Q: The target is adenylyl-sulfate kinase from Crocinitomix.

Target sequence: MNSIEAKVFWFTGLSGAGKTTIATNIGSTFKENYNYTFNLLDGDILRVGLCGDLGFSVEDRKENIRRVAEVAKLFLNRNISSLCTFISPTNEIRDLAKAIIGEKNFVEIYINTPLTICENRDTKGLYKKVRAGEIKNFTGIDAVYESPISPDYILNCYDNTVQDSLDEINSFIALKLKLPVNGDQ

Starting minibinder: QLTEEEYEYYYEFFKDEASKYLSDKTAKAFALFLVNQMDNGAFENWTEDDWKDFAEALIKIFR

Computed backbone of the complex, before any changes:
């Protein structure tokens, strides 16, 4: 197989938007269809490990993103693509990640799931705790989430079936990696 | 795929290297992260020297 130029696929969106679930599905699909493996850098996993010393202050959130972007860059420089699943709530911190990784190789994917849907899903039980006052400065409720200005891709789960949305984003990523898309050889 | 013996060997190797520069808690997290990456098929062609170079670069991010 020719060397595929690696990219960093940076997923942004609210807690419960589906970032990790979608990234995991992409990983499985690409392994099955292309024998291609991504590195997954997940915000929740890193917060109990490599970033476990960081809190949720502005400074700590920025340092968290700096570390993750540098780790993704290390993989990128060794031609390994990463799927980065982080809320990354502000344009400033996403711009920091882009600056570290490099604009050419940074692919911003906005998982546009509205707050009401994220809260109804409440997959981690966090929204319940936020509404009970047990968690403060929660993105989307009492901390701001800034929608990306010019994302490379926007996933809107409302317009399509779940499978149609997955097929579309998988085709987008395959094109970015210059891999064959459905109906191609 | 690492055997159980290889997993333990590399975990201790990465932890010991990281402990020179990082707290014990951070060094353990570093080692666990690295050894779990070694089982990823994307690294099938990496030599031991590739892993050592990557580990050194990763330590610098956290210093």
């Amino acid at each position: 197989m020719n060397s595929i130029e690696a990219k960093v696929f940076w997923f942004t969106g609210l807690s419960g938007a589906g970032k990790t679930t979608i990234a995991t599905n992409i990983g499985s699909t690409f392994k099955e269809n292309y024998n291609y493996t991504f590195n997954l850098l997940d915000g929740d996993i890193l917060r109990v490990g490599l970033c476990g010393d960081l809190g949720f202050s502005v400074e700590d959130r920025k340092e968290n993103i700096r570390r993750v972007a540098e780790v993704a860059k290390l993989f990128l420089n060794r031609n390994i693509s990463s799927l980065c699943t982080f809320i990354s709530p502000t344009n400033e911190i996403r711009d920091l990640a882009k600056a570290i990784i490099g604009e050419k190789n940074f692919v911003e994917i906005y998982i546009n799931t509205p707050l009401t849907i994220c809260e109804n899903r409440d997959t981690k039980g966090l929204y319940k705790k936020v509404r009970a006052g047990e968690i403060k400065n929660f993105t989307g409720i009492d901390a701001v989430y800034e929608s990306p200005i010019s994302p490379d891709y926007i996933l809107n789960c409302y317009d399509n079936t779940v499978q149609d949305s997955l097929d579309e984003i998988n085709s987008f990523i395959a094109l970015k990696l210059k891999l064959p898309v459905n109906g191609d050889q | 795929q690492l055997t159980e013996e290889e997993y333990e060997y590399y975990y201790e190797f990465f932890k010991d290297e990281a402990s020179k520069y990082l707290s014990d808690k951070t060094a353990k997290a570093f080692a666990l992260f690295l050894v779990n990456q070694m089982d990823n098929g994307a690294f099938e062609n990496w030599t031991e020297d590739d892993w050592k170079d990557f580990a050194e670069a990763l330590i610098k991010i956290f210093r």

A: Every structure and binding outcome here is predicted, not measured.

Q: Verdict on the binder mutation N40S?

A: Predicted to be neutral, so the baseline stays. The binder's loop residue Asn40 hydrogen-bonds to the backbone of target Phe38, while the shorter serine makes no lasting contact. Binder Phe30 meanwhile settles against target Leu50. The hydrogen bond appears dispensable.

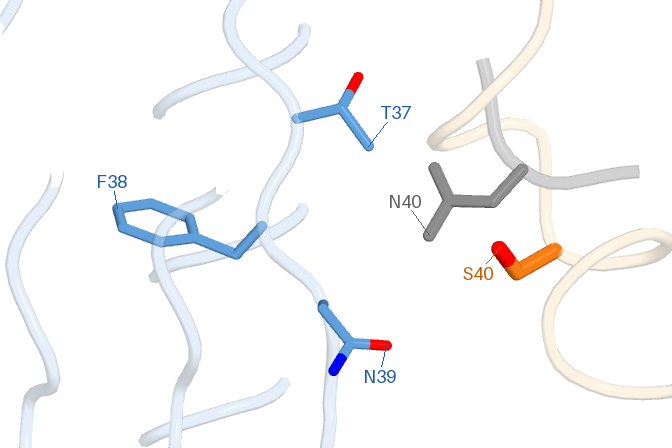
N40S beside target Thr37, Phe38 and Asn39, with the old side chain gray, the new one orange and target residues blue. Only one of the repeated predictions is pictured each time, with dashes for its possible hydrogen bonds; the text goes by what most predictions agree on, which may be fewer bonds.

Q: Do I61F and F62W together help binding, hinder it, or neither?

A: A predicted hindrance, so both are dropped. In binder helix 3, Ile61 makes a backbone hydrogen bond to target Arg66 and lies against Arg67, Glu70, Val71 and Leu74. Phenylalanine keeps only Glu70 and Leu74. Trp62 meets target Leu50 and Arg67 just as Phe62 does. The extra bulk may fit poorly, though neither mutation is tested alone.

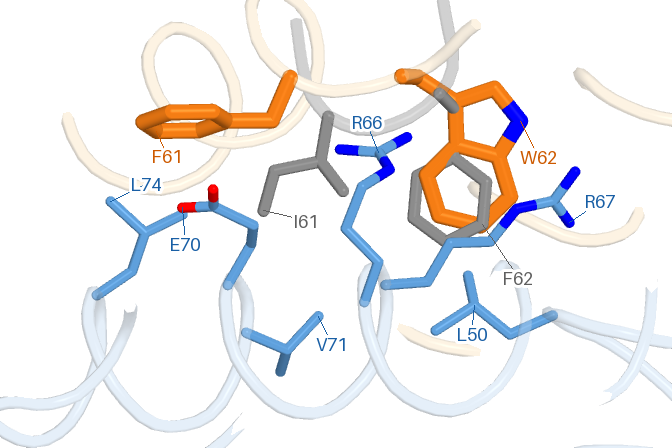
I61F and F62W with target Leu50, Arg66, Arg67, Glu70, Val71 and Leu74.

Q: Is A57E a downgrade from the baseline?

A: No, a predicted upgrade, and it joins the baseline. Ala57, in helix 3, rests against target Leu74. Glutamate keeps that contact and adds a salt bridge to target Arg78. Pairing with that positive charge beside the hydrophobic patch probably explains the gain.

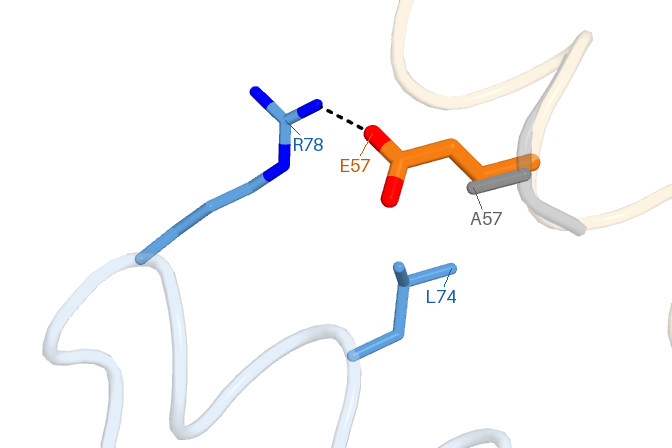
A57E with target Leu74 and Arg78.

Q: Verdict on A29S with N40G?

A: Detrimental in the prediction, so neither is kept. Ser29, in helix 2, sits against target Gly49 as alanine does. Gly40 gives up the faint contact Asn40 now has with target Thr37, Phe38 and Asn39. Target Val71 gains binder Phe33 but loses Leu58. Serine's polarity or glycine's flexibility could be responsible, but the contacts don't settle it.

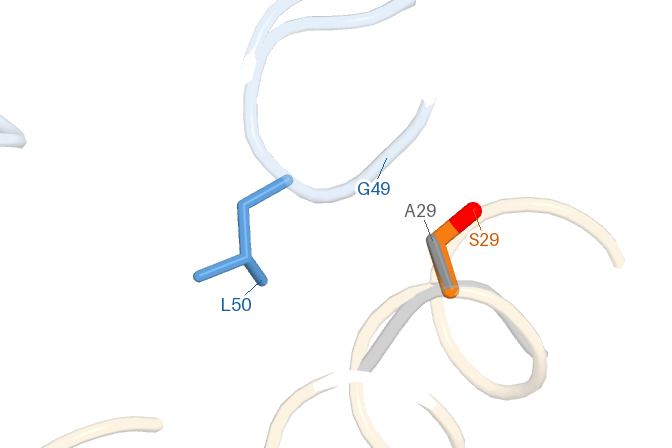
A29S with target Gly49 and Leu50.

Q: Would F33Y with F54Y help, hinder, or neither?

A: A large predicted hindrance, and both are discarded. Phe33, in helix 2, nestles among target Leu41, Leu46, Leu50 and Phe75. Tyrosine loses Leu41 and Phe75 and picks up Gly49. In helix 3, Tyr54 keeps target Leu74 and Phe75 but loses Arg78. Binder Lys25 and Thr26 reach target Asp53, while Ala29, Ala42 and Leu58 lose contacts. A hydroxyl is costly to bury without a partner, so one or both may be displacing the binder.

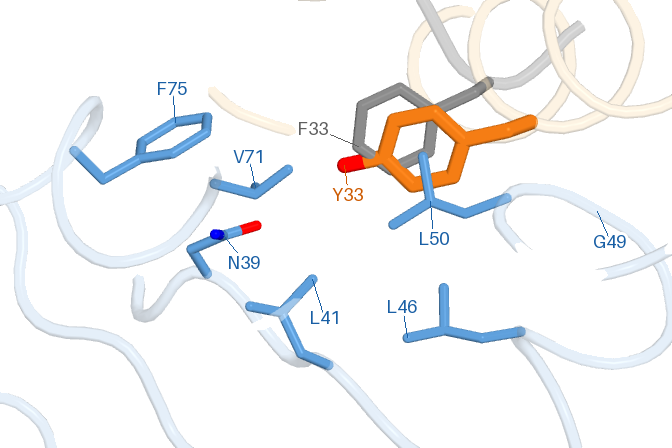
F33Y with target Leu41, Leu46, Gly49, Leu50 and Phe75.

Q: Should K25Q count as a downgrade?

A: No, essentially a lateral move in the prediction, and it isn't kept. Neither lysine nor glutamine at this helix 2 position stays in contact with the target, so the charge seems to matter little.

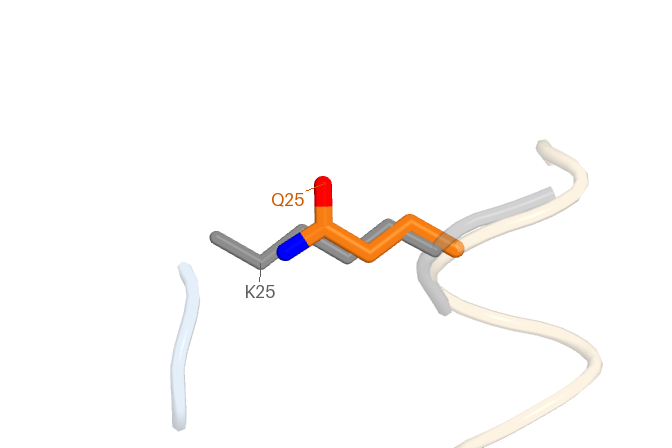
K25Q, with no target residue near enough to draw.

Q: Verdict on F54E?

A: Predicted to be severely detrimental, so Phe54 stays. Its ring covers target Leu74, Phe75 and Arg78. Glutamate trades that packing for a salt bridge to Arg78, and binder Glu57 loses its own bridge to that arginine. The likely result is an uncovered hydrophobic patch with no extra charge pairing.

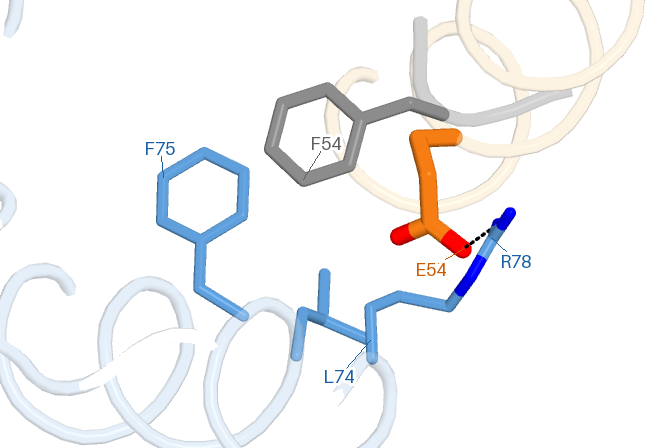
F54E with target Leu74, Phe75 and Arg78.

Q: Are Q37K and I61V together a help, a hindrance, or neither?

A: A predicted help, and both enter the baseline. In helix 2, Gln37 hydrogen-bonds to target Asn39 and touches Phe75. Lysine leaves Phe75, keeps the Asn39 bond and adds one to the backbone of target Leu40, where a carbonyl would suit its amino group. Val61 retains the backbone bond to target Arg66 and contact with Arg67 and Glu70, but releases Val71 and Leu74. The added bond or an easier fit could explain the gain, and neither mutation can take sole credit.

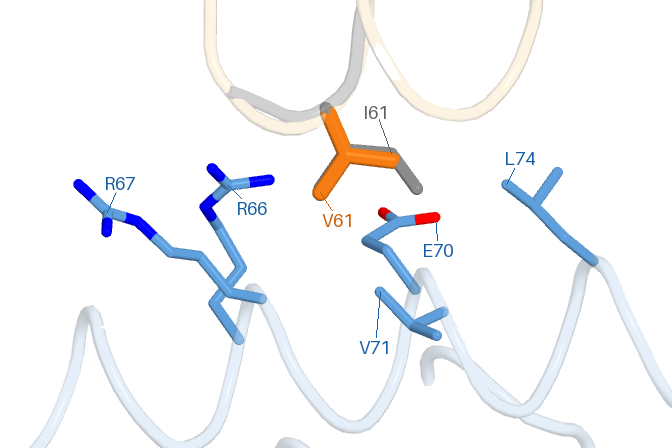
I61V with target Arg66, Arg67, Glu70, Val71 and Leu74.

Q: Does G41T amount to a downgrade?

A: Yes, a predicted downgrade, so it is dropped. The binder's Gly41 grazes target Thr37, whereas threonine grazes Lys31. Binder Trp46 gains target Ile80, and Leu58 loses Val71. The loop may need a backbone shape that comes easily to glycine but strains a branched residue.

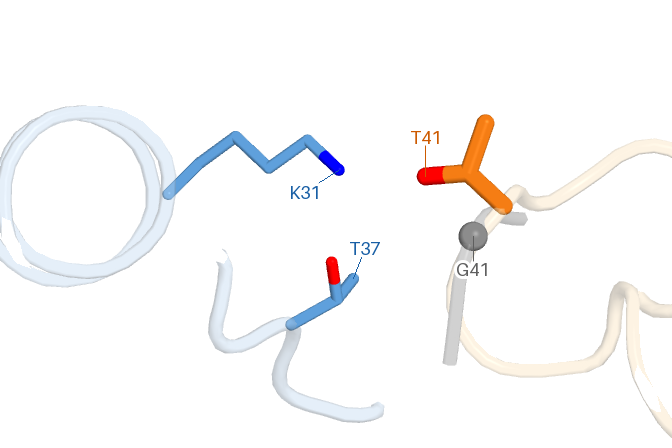
G41T with target Lys31 and Thr37.

Q: Verdict on T26K with K52I?

A: Computed to be detrimental, and neither is kept. Thr26, in helix 2, has no lasting target contact, and lysine only brushes target Asp53 and Arg67. Position 52, in helix 3, stays off the target either way. Binder Phe33 shifts from target Phe75 to Val71, Leu58 loses Val71, and Trp46 gains Ile80. The harm may be indirect, through this rearranged packing.

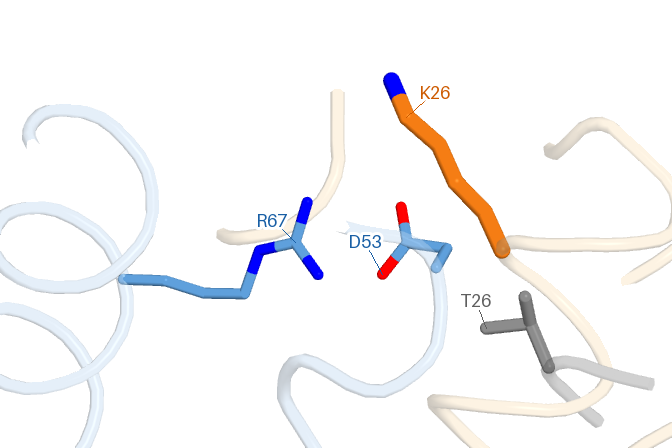
T26K with target Asp53 and Arg67.

Q: Does K15Y help binding, hinder it, or neither?

A: Neither, by prediction, so Lys15 stays. This helix 1 position has no stable target contact with either side chain. Binder Trp46 exchanges target Phe75 for Ile80, apparently at no cost.

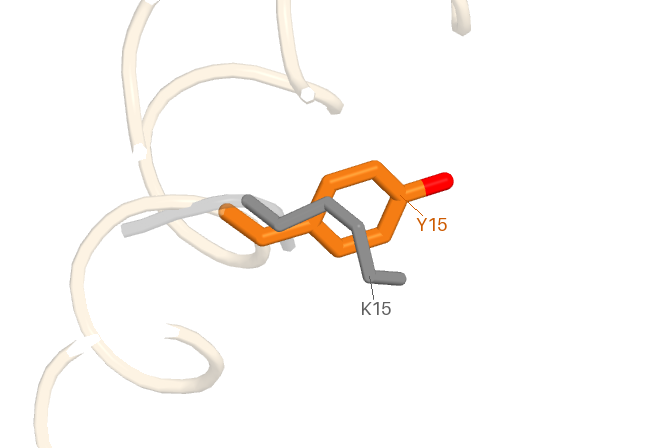
K15Y, with no target residue within drawing range.

Q: Is T26K with F30V a downgrade?

A: No, a predicted sideways move that leaves the baseline unchanged. Unlike the uninvolved Thr26, Lys26 puts a positive charge near target Arg67, which could repel it. Nearby in helix 2, Phe30 and Val30 both just skim target Leu50. Binder Trp46 again swaps target Phe75 for Ile80. Lys26 is tolerated here, which hints that the earlier loss involved K52I, though that mutation is never isolated.

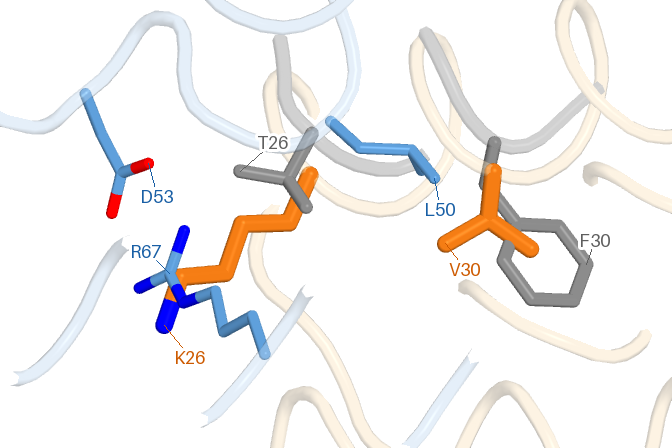
T26K and F30V with target Leu50, Asp53 and Arg67.

Q: Verdict on K25Q against the present baseline?

A: Again predicted to be neutral, and not kept. Binder Lys25 now grazes target Gly52, and glutamine does the same. So slight a contact probably can't distinguish them.

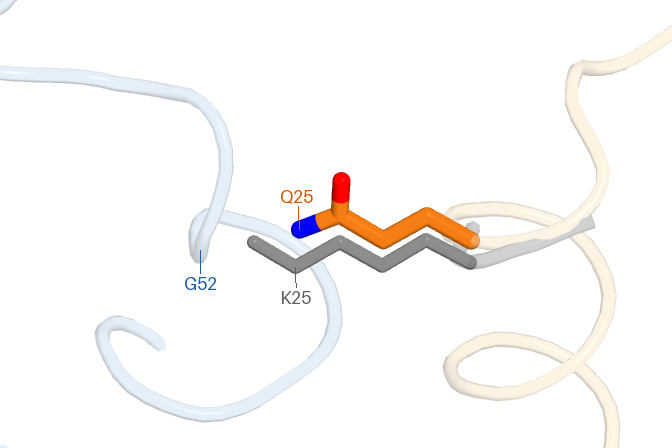
K25Q with target Gly52.

Q: Would F33T with K37R be a help, a hindrance, or neither?

A: A major predicted hindrance, so both are dropped. Thr33 keeps only target Leu50, abandoning Leu41, Leu46 and Phe75. Arg37 reproduces lysine's hydrogen bonds to target Asn39 and the Leu40 backbone. The vacated hydrophobic pocket is the likelier cause, although the mutations come together.

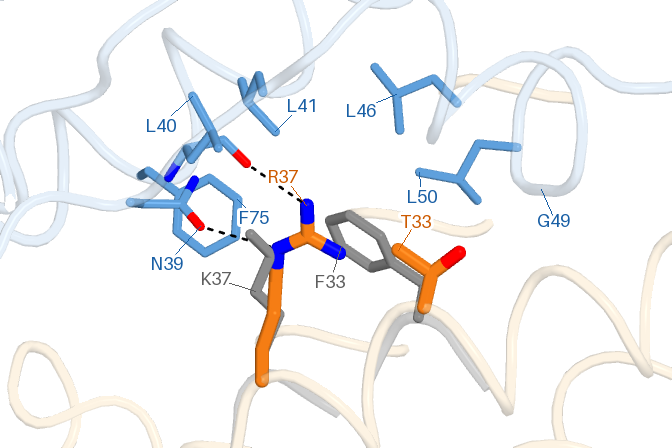
F33T and K37R with target Asn39, Leu40, Leu41, Leu46, Leu50 and Phe75.

Q: Should A29Q be considered a downgrade?

A: No, it is predicted to be about level, and Ala29 stays. Glutamine lies against target Gly49 just as alanine does. This spot apparently accepts a longer polar side chain, so polarity alone is a weak explanation for the earlier loss with A29S and N40G.

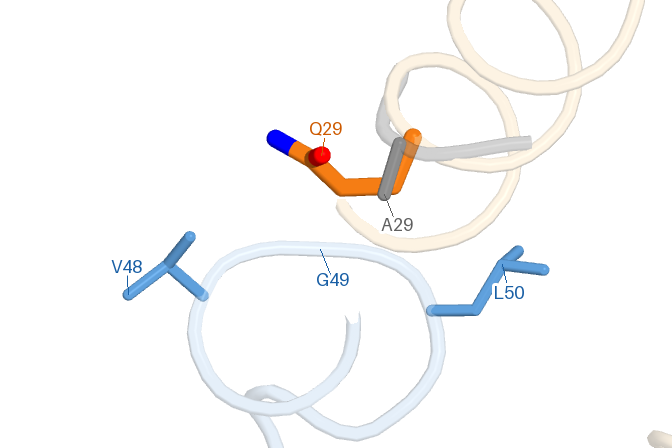
A29Q with target Val48, Gly49 and Leu50.

Q: Verdict on K25Q with N40D?

A: Neutral in the prediction, so the baseline stands. Gln25 still only brushes target Gly52. Asp40 loses asparagine's hydrogen bond to the backbone of target Phe38, perhaps because a carboxylate has no hydrogen to donate. Binder Leu58 also loses target Val71, so that loss alone is unlikely to explain the earlier setbacks.

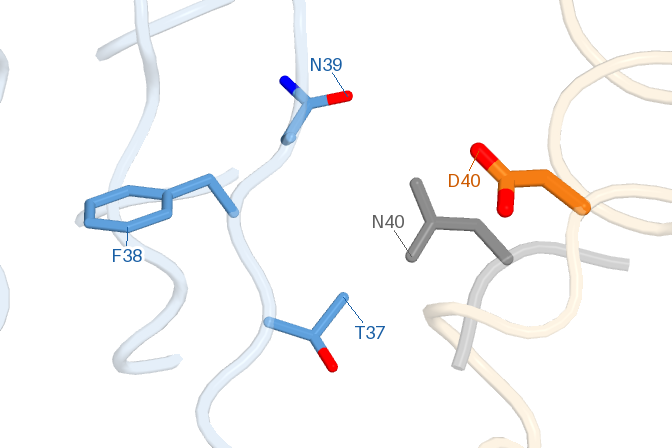
N40D with target Thr37, Phe38 and Asn39.

Q: Which design comes out best overall?

A: The one carrying Q37K, A57E and I61V. It is predicted to bind far better than the start, with a confidently modelled interface.

Final sequence: QLTEEEYEYYYEFFKDEASKYLSDKTAKAFALFLVNKMDNGAFENWTEDDWKDFAEELIKVFR

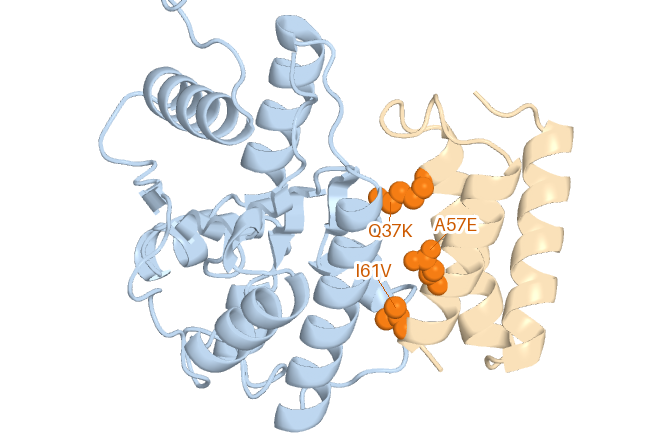
The final complex, with the target pale blue, the binder pale orange and the Q37K, A57E and I61V side chains as orange spheres.

Q: What does this target want from a binder?

A: The predictions favor a hydrophobic center with polar partners at its rim. Binder Phe33 fills the pocket of target Leu41, Leu46, Leu50 and Phe75, while Phe54 covers Leu74, Phe75 and Arg78. Phe43, Trp46, Leu58 and Phe62 extend that nonpolar surface.

At the rim, they favor an acid at binder position 57 for target Arg78. They also favor, as a pair, a compact valine at 61 and a lysine at 37 that bonds to target Asn39 and the Leu40 backbone. Glycine is preferred over threonine at 41, while binder positions 15, 25, 29 and 40 tolerate some change.

They argue against enlarging 61 and 62 together and, most strongly, against trading the central phenylalanines at 33 and 54 for polar or charged side chains, even a pair of tyrosines.